Mutational analysis of a nanobody designed against Septum-promoting GTP-binding protein 1

Target sequence: MEDQPQHSVALKIGLIGDSQIGKTSLMVKYVEGTFDEDYIQTLGVNFMEKQISIRNTSITFSIWDLGGQKEFINMLPLVSNDAVAILFMFDLTRKSTLNSIKEWYRQARGFNRTAIPFLVGTKYDQFIDLPMEDQAEITLQALKFGRAMKAPIIFTSTSKSINVQKIFKVILSKAFDLKLNIPEITNVGEPILIYQST

Starting nanobody sequence: EVQLVESGGGLVQPGGSLTLSCAASGSTSGLNAMAWYRQAPGKKRELVAGIQSNGIANYMDSVKGRFTISRDNAKNSVYLQMNSLRAEDTAVYYCTAQVRRPGRLYTDLYWGQGTLVTVSS

The two are predicted to dock like this:
């Protein structure tokens, strides 16, 4: 504690989306660096912290993971309030989870209008095995939703460590108004990473 | 700048109770979440309980039902009522406060100096 950098800050991040899409797995992967496909369904809200240092600033990510079942909707304010960013997450292999994003977004905005929304697709390693026409359909719909939300769009694989760290780099870039030199990935069939458009 | 002053630590027997207090002073405009952390010797610091500006509280599992966090927004103060204390609760307890400043998306995070709680017969 006494060896803290000269400046300490906190960034609250909410993870929101349907059940069994990998929200908790992404949080654990980022915080602890581990992955376990046998994850038990999230009951209520989970919370983890990750501290990093950039220059002379200590940054604490406070990551809040809302269980996706309907009975936990009354805990949405706990996850959403004072968040700097909210990850609206869906499973790239299950289009119904993408369709749910509209309702999740509307409800979360009722409690936080200033958080930066992110549209995050999970299980990219399985998504690439779908027929190309399905990949195109899901990708184009995600691009449409992301443009409407003015949100960065990021396709991830927790198991293969694709784009997981980059989510948090984009959050830092936007929160601190810093330039980020990670090339965007915009083509269907590739792990989408779009963050430069407002 | 924000200063946090903890009080209420001390020696207590197992099963006993203590109330920790923490007052924030200085540039407290924009004071947001407040929380208690603890660090036992040789262990990593851990979040014990937090409370949002709207009064919503969260707790680590091992203290649920025994500890209660509360706040007095008029005094910029947060409290931790600790009941049914166990030897495992022995630690230095730290108060934290998050302050949102105009024009920023993040909060400044301030830490107190800590107050020692020892649970021993």
């Amino acid at each position: 504690m006494e060896d803290q950098p000269q400046h300490s800050v906190a960034l609250k991040i909410g993870l929101i989306g349907d059940s069994q899409i990998g929200k908790t797995s992404l949080m654990v992967k980022y915080v602890e660096g581990t992955f376990d496909e046998d994850y038990i369904q999230t009951l209520g809200v989970n919370f983890m912290e990750k501290q990093i240092s950039i220059r002379n600033t200590s940054i604490t990510f406070s990551i809040w993971d809302l269980g996706g079942q309907k009975e936990f909707i009354n805990m949405l304010p706990l996850v959403s309030n004072d968040a700097v960013a909210i990850l609206f997450m869906f499973d790239l292999t299950r289009k119904s989870t993408l369709n749910s994003i509209k309702e999740w977004y509307r409800q979360a905005r009722g409690f936080n209008r200033t958080a930066i929304p992110f549209l995050v697709g999970t299980k990219y390693d399985q998504f690439i095995d779908l027929p190309m026409e399905d990949q195109a359909e899901i990708t184009l719909q995600a691009l449409k939703f992301g443009r409407a939300m003015k949100a960065p769009i990021i396709f991830t694989s927790t198991s293969k460590s694709i784009n997981v760290q980059k989510i948090f780099k984009v959050i830092l870039s936007k929160a601190f108004d810093l330039k980020l030199n990670i090339p965007e990935i915009t083509n269907v069939g590739e792990p989408i990473l779009i963050y430069q458009s407002t | 700048e924000v200063q946090l002053v903890e009080s209420g630590g001390g020696l207590v027997q197992p099963g006993g109770s203590l109330t920790l207090s923490c007052a924030a002073s200085g540039s407290t405009s924009g004071l947001n979440a407040m929380a208690w952390y603890r660090q036992a010797p040789g262990k990593k610091r851990e979040l014990v309980a937090g409370i949002q500006s709207n009064g919503i509280a969260n707790y680590m599992d091992s203290v649920k039902g025994r500890f209660t966090i509360s706040r007095d927004n008029a005094k910029n103060s947060v409290y931790l009522q600790m009941n049914s204390l166990r030897a495992e609760d022995t630690a230095v307890y730290y108060c934290t406060a998050q302050v949102r400043r105009p024009g920023r998306l993040y909060t400044d995070l301030y830490w107190g100096q800590g107050t020692l709680v020892t649970v021993s017969s």

The starting nanobody lay across the target's strands. Its CDR3 paired backbone to backbone with target Ser8 and Ala10, its framework met target Phe47 and Glu49, and its CDR2 covered target Trp64 and the helix residue Leu78. CDR1 and CDR3 both reached Asp82 in a target loop.

All structures and binding outcomes were predicted, and none was measured. Numbering is sequential along each chain, not by an antibody scheme. Each variant was compared with its template, the best design up to that point.

1. R100H, L105F and L109Y altered CDR3. Arg100 had hydrogen-bonded to the backbone of target Asp82, Leu105 had grazed the target around Val84 and Ala175, and Leu109 had lain against target Ser8 and Val9. The predicted consequence was much weaker binding. No reliable complex emerged, so the loss could not be traced to any one mutation.

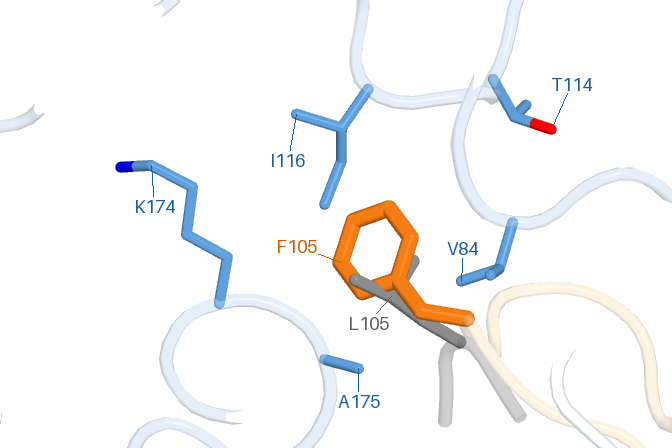
L105F near target Val84, Ile116, Lys174 and Ala175, with the old side chain gray, the new one orange and target residues blue. Here and below, any dashes link polar atoms that lie close in one sampled model; the text goes by what most predictions agree on, which may be fewer bonds.

2. Q52L, N58I and Q98L replaced binder amides that had touched the target's Leu78 backbone, Trp64 and Ala10, respectively. In their presence, predicted binding appeared greatly diminished. The nanobody could not be placed with confidence. Leucine cannot make the side-chain hydrogen bond of Gln52, which may have contributed.

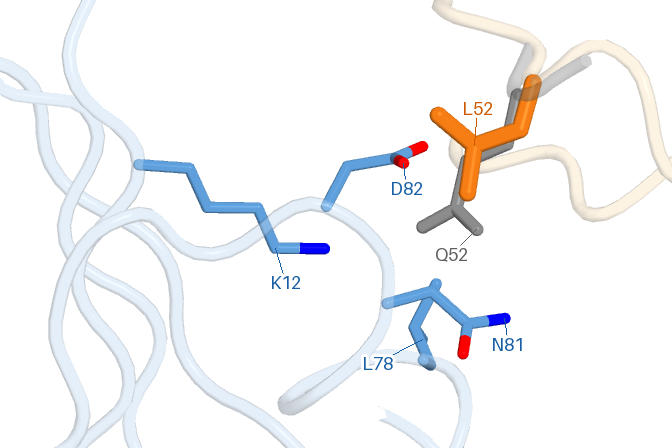
Q52L, overlaid on the template's pose, with target Lys12, Leu78, Asn81 and Asp82.

3. Y106F removed the hydroxyl from a CDR3 ring that rested on target Val9, Leu11 and Phe176. The nanobody ended up binding far worse in the prediction. Its position became uncertain, and the contacts did not explain why, since no hydrogen bond from that hydroxyl to the target had been seen.

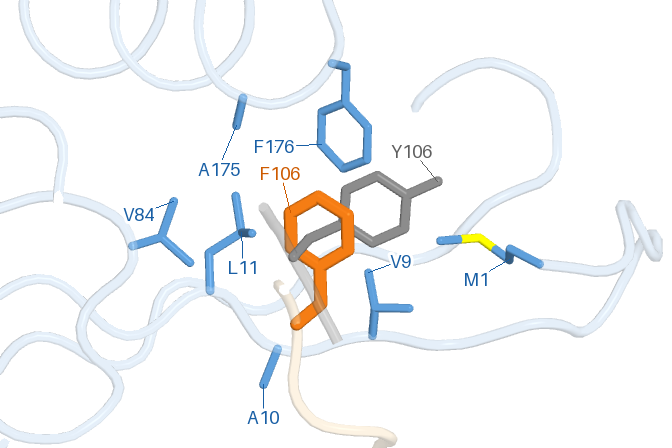
Y106F among target Val9, Leu11, Ala175 and Phe176.

4. N58F in CDR2 accompanied D108E and L109R in CDR3. Asn58 had touched target Trp64, Asp108 had hydrogen-bonded to target His7, and Leu109 had contacted target Ser8 and Val9. Predicted binding improved, and this variant became the template. In a shifted pose, Phe58 covered the target's hydrophobic Val45, Trp64 and Leu78. Arg109 kept the backbone bond to target Ser8, met Thr60 and formed a salt bridge with Glu49, while binder Glu108 only brushed target Ser8. Binder Gln52 and Arg100 gained polar contacts with target Asn81 and Asp82, respectively, and binder Gln98 eased off target Ala10. Aromatic packing and charge pairing probably helped, although their shares were not separated.

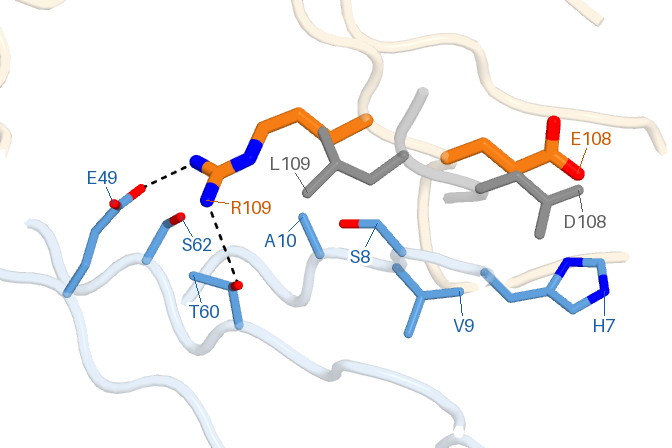
L109R and D108E with target His7, Ser8, Glu49 and Thr60.

5. R100F replaced the CDR3 arginine that held target Asp82 through a salt bridge and a hydrogen bond to its backbone. With phenylalanine present, computed binding appeared sharply reduced. No dependable pose was found, probably because a nonpolar ring offers this acidic loop neither a positive charge nor a hydrogen-bond donor.

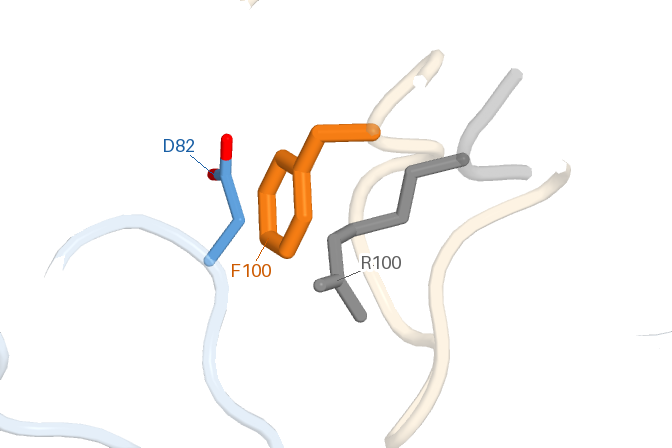
R100F beside target Asp82.

6. N32G removed a CDR1 side chain that had hydrogen-bonded to target Asp82. The nanobody ended up with better predicted binding, and the mutation was carried forward. Gly32 made no lasting target contact, so the contacts did not account for the gain. Glycine may have relaxed the loop or relieved crowding.

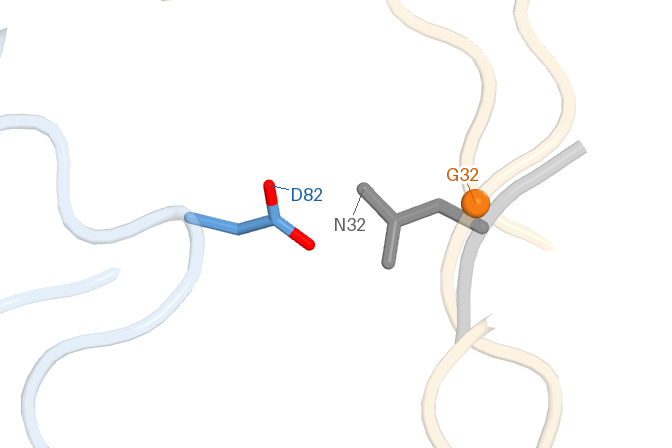
N32G beside target Asp82.

7. Q52F replaced the CDR2 glutamine that lay against target Leu78 and Asn81, hydrogen-bonding to Asn81 and to the Leu78 backbone. The computed effect was a large loss of binding. The complex was no longer well defined, suggesting that a bulky ring without polar groups suited this site poorly.

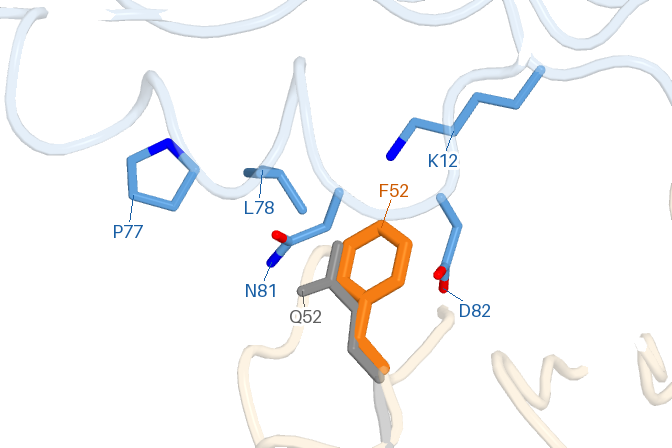
Q52F with target Pro77, Leu78, Asn81 and Asp82.

8. Q52F was next combined with R109L. Gln52 had engaged target Leu78 and Asn81, and Arg109 target Ser8, Ala10 and Glu49. In the presence of the pair, modelled binding appeared much weaker. The pose moved, bringing binder Gln98 onto target Ala10 and binder Phe58 off target Val45. Phe52 touched Leu78 without hydrogen bonding, and Leu109 kept the backbone pairing but lacked the salt bridge. Hydrophobic contact apparently could not replace the polar interactions.

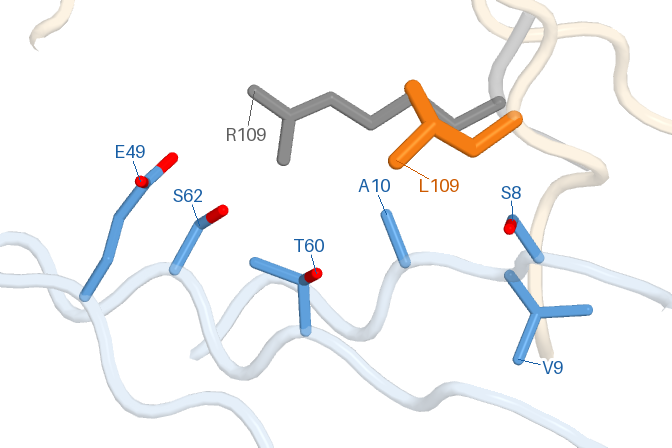
R109L with target Ser8, Val9, Ala10 and Glu49.

9. Q98G removed a CDR3 side chain that only skimmed target Ala10. As for binding, the nanobody was predicted to do better, and the variant became the template. Gly98 had no persistent target contact, and binder Thr107 lost a hydrogen bond to target Ala10 while keeping its backbone pairing. These changes left the improvement unexplained.

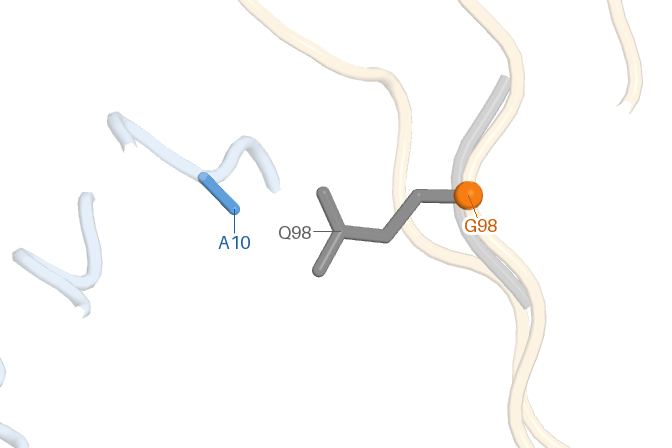
Q98G beside target Ala10.

10. N54L changed a CDR2 residue in slight contact with target Asn81, and Y106R changed the CDR3 ring seated on target Val9 and Phe176. Predicted binding fell steeply. No trustworthy arrangement was obtained. Placing a charge on that hydrophobic patch was a plausible cause, though N54L was not tested alone.

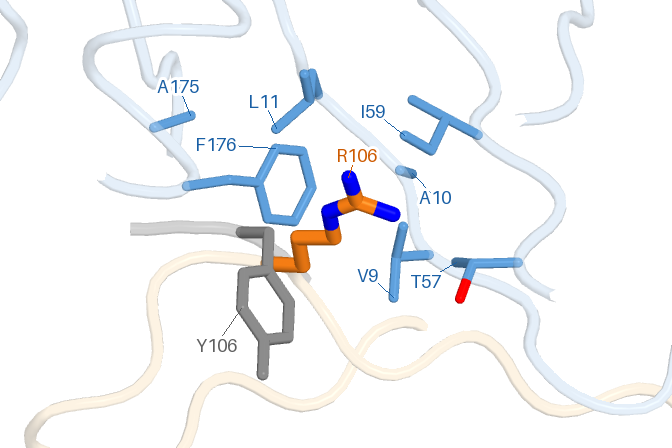
Y106R, overlaid on the template's pose, with target Val9, Leu11 and Phe176.

11. A33S in CDR1 and G98E in CDR3 changed residues with no regular target contact. In their presence, modelled binding appeared enhanced, and both were kept. Ser33 lightly touched target Asp82, as Glu98 did target Ala10. Binder Tyr106 regained its packing against target Leu11, and binder Thr107 its lost hydrogen bond to Ala10. The benefit may thus have come indirectly, through better seating of CDR3, and could not be assigned to either mutation.

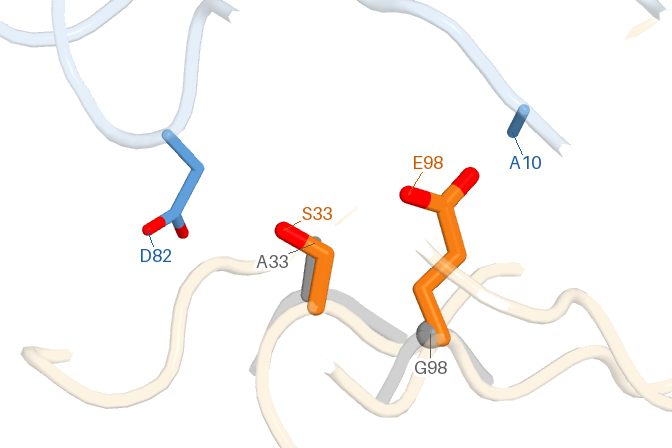
A33S and G98E with target Ala10 and Asp82.

12. F58A removed the ring covering target Val45, Phe47, Trp64 and Leu78, while R109K replaced the arginine bonded to target Ser8, Glu49 and Ser62. The nanobody ended up with far poorer predicted binding. It had no reliable placement. Alanine probably left the hydrophobic patch uncovered, and lysine, although still positive, may not have reproduced arginine's hydrogen-bond geometry.

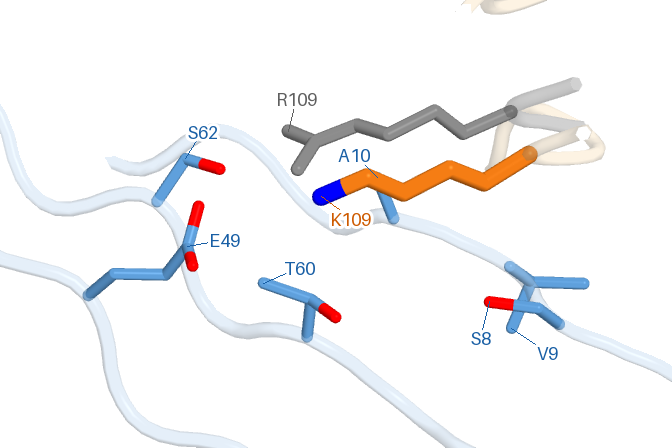
R109K with target Ser8, Glu49, Thr60 and Ser62.

13. F58Y added a hydroxyl to the ring on that same patch, and E98Y replaced a residue in marginal contact with target Ala10. Computed binding worsened. Tyr58 hydrogen-bonded to the backbone of target Val45 and kept most of the packing, but not that on Phe47. Tyr98 pressed against target Ala10, and binder Arg109 lost its bond to target Ser62. Burying a hydroxyl or adding bulk at position 98 may have outweighed the new contacts.

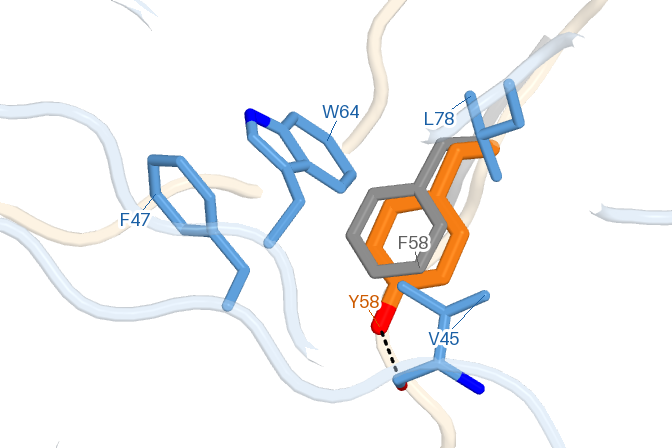
F58Y with target Val45, Phe47, Trp64 and Leu78.

14. F58L and R109L put leucines in place of the ring on the target's Trp64 patch and the arginine reaching target Glu49 and Ser62. With both present, predicted binding appeared greatly diminished. The nanobody shifted, and Leu58 reached only target Phe47 and Trp64. Leu109 lay on target Ser8 and Val9, and binder Leu105 settled against target Val84. These contacts seemingly did not offset the reduced coverage and missing salt bridge.

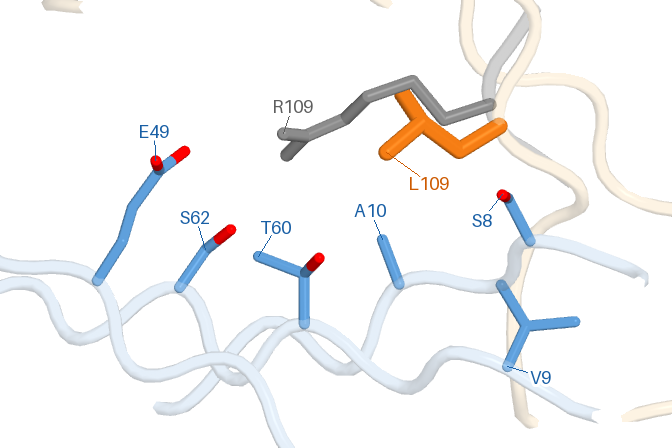
R109L with target Ser8, Val9, Glu49 and Ser62.

15. Q52S shortened the side chain bonded to target Leu78 and Asn81, while F58N and R109L restored the starting residues at the positions engaging target Trp64 and Glu49. The nanobody was predicted to end up binding far worse. Its pose was unresolved, plausibly because several parts of the interface were weakened at once.

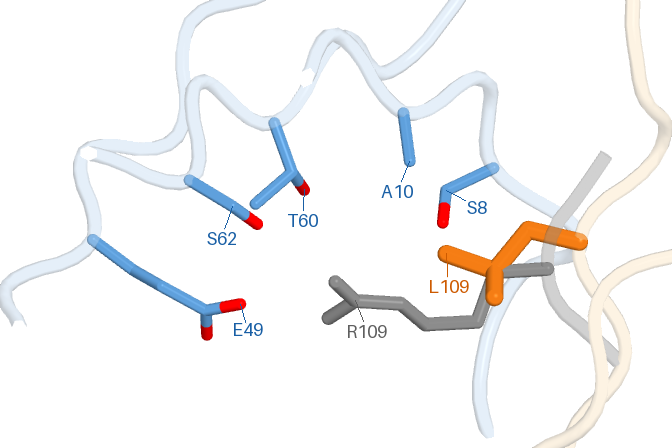
R109L, overlaid on the template's pose, with target Ser8, Ala10, Glu49 and Ser62.

The best design was variant 11, which differed from the start by N32G, A33S, N58F, Q98E, D108E and L109R. Its interface was modelled with confidence, and its predicted binding was far better than that of the starting nanobody.

Final nanobody sequence: EVQLVESGGGLVQPGGSLTLSCAASGSTSGLGSMAWYRQAPGKKRELVAGIQSNGIAFYMDSVKGRFTISRDNAKNSVYLQMNSLRAEDTAVYYCTAEVRRPGRLYTERYWGQGTLVTVSS

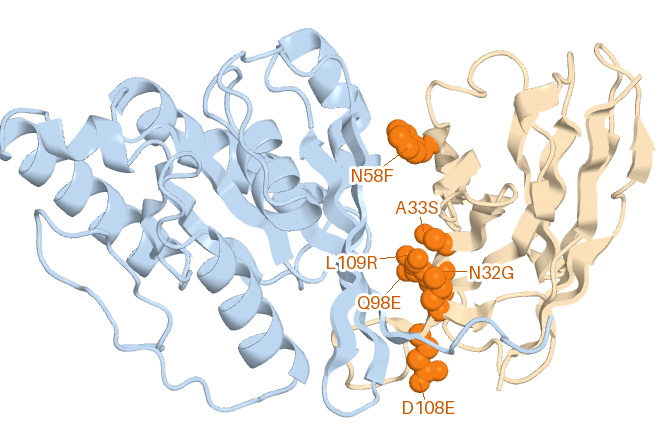
The final complex, with the target pale blue, the binder pale orange and the side chains that differ from the start as orange spheres.

Against this target, the predictions favored a CDR3 whose backbone at positions 107 and 109 paired with target Ala10 and Ser8. Around that pairing they favored Arg109 for target Glu49 and Ser62, Arg100 for target Asp82, and Tyr106, hydroxyl included, for target Val9, Leu11 and Phe176. In CDR2, they favored a nonpolar aromatic ring, Phe58, over target Val45, Phe47, Trp64 and Leu78, and a hydrogen-bonding amide, Gln52, at target Leu78 and Asn81. Binder Tyr37, Leu47 and Ile56 also contacted the target but were never varied. At the margins, the best design had small residues at 32 and 33 and glutamate at 98, for reasons that remained unclear.

The clearest substitutions to avoid were phenylalanine at binder position 52, 100 or 106, each strongly disfavored on its own. Smaller side chains at 58, arginine at 106 and replacements of Arg109 also fared poorly in the predictions, although they were tried only in combinations.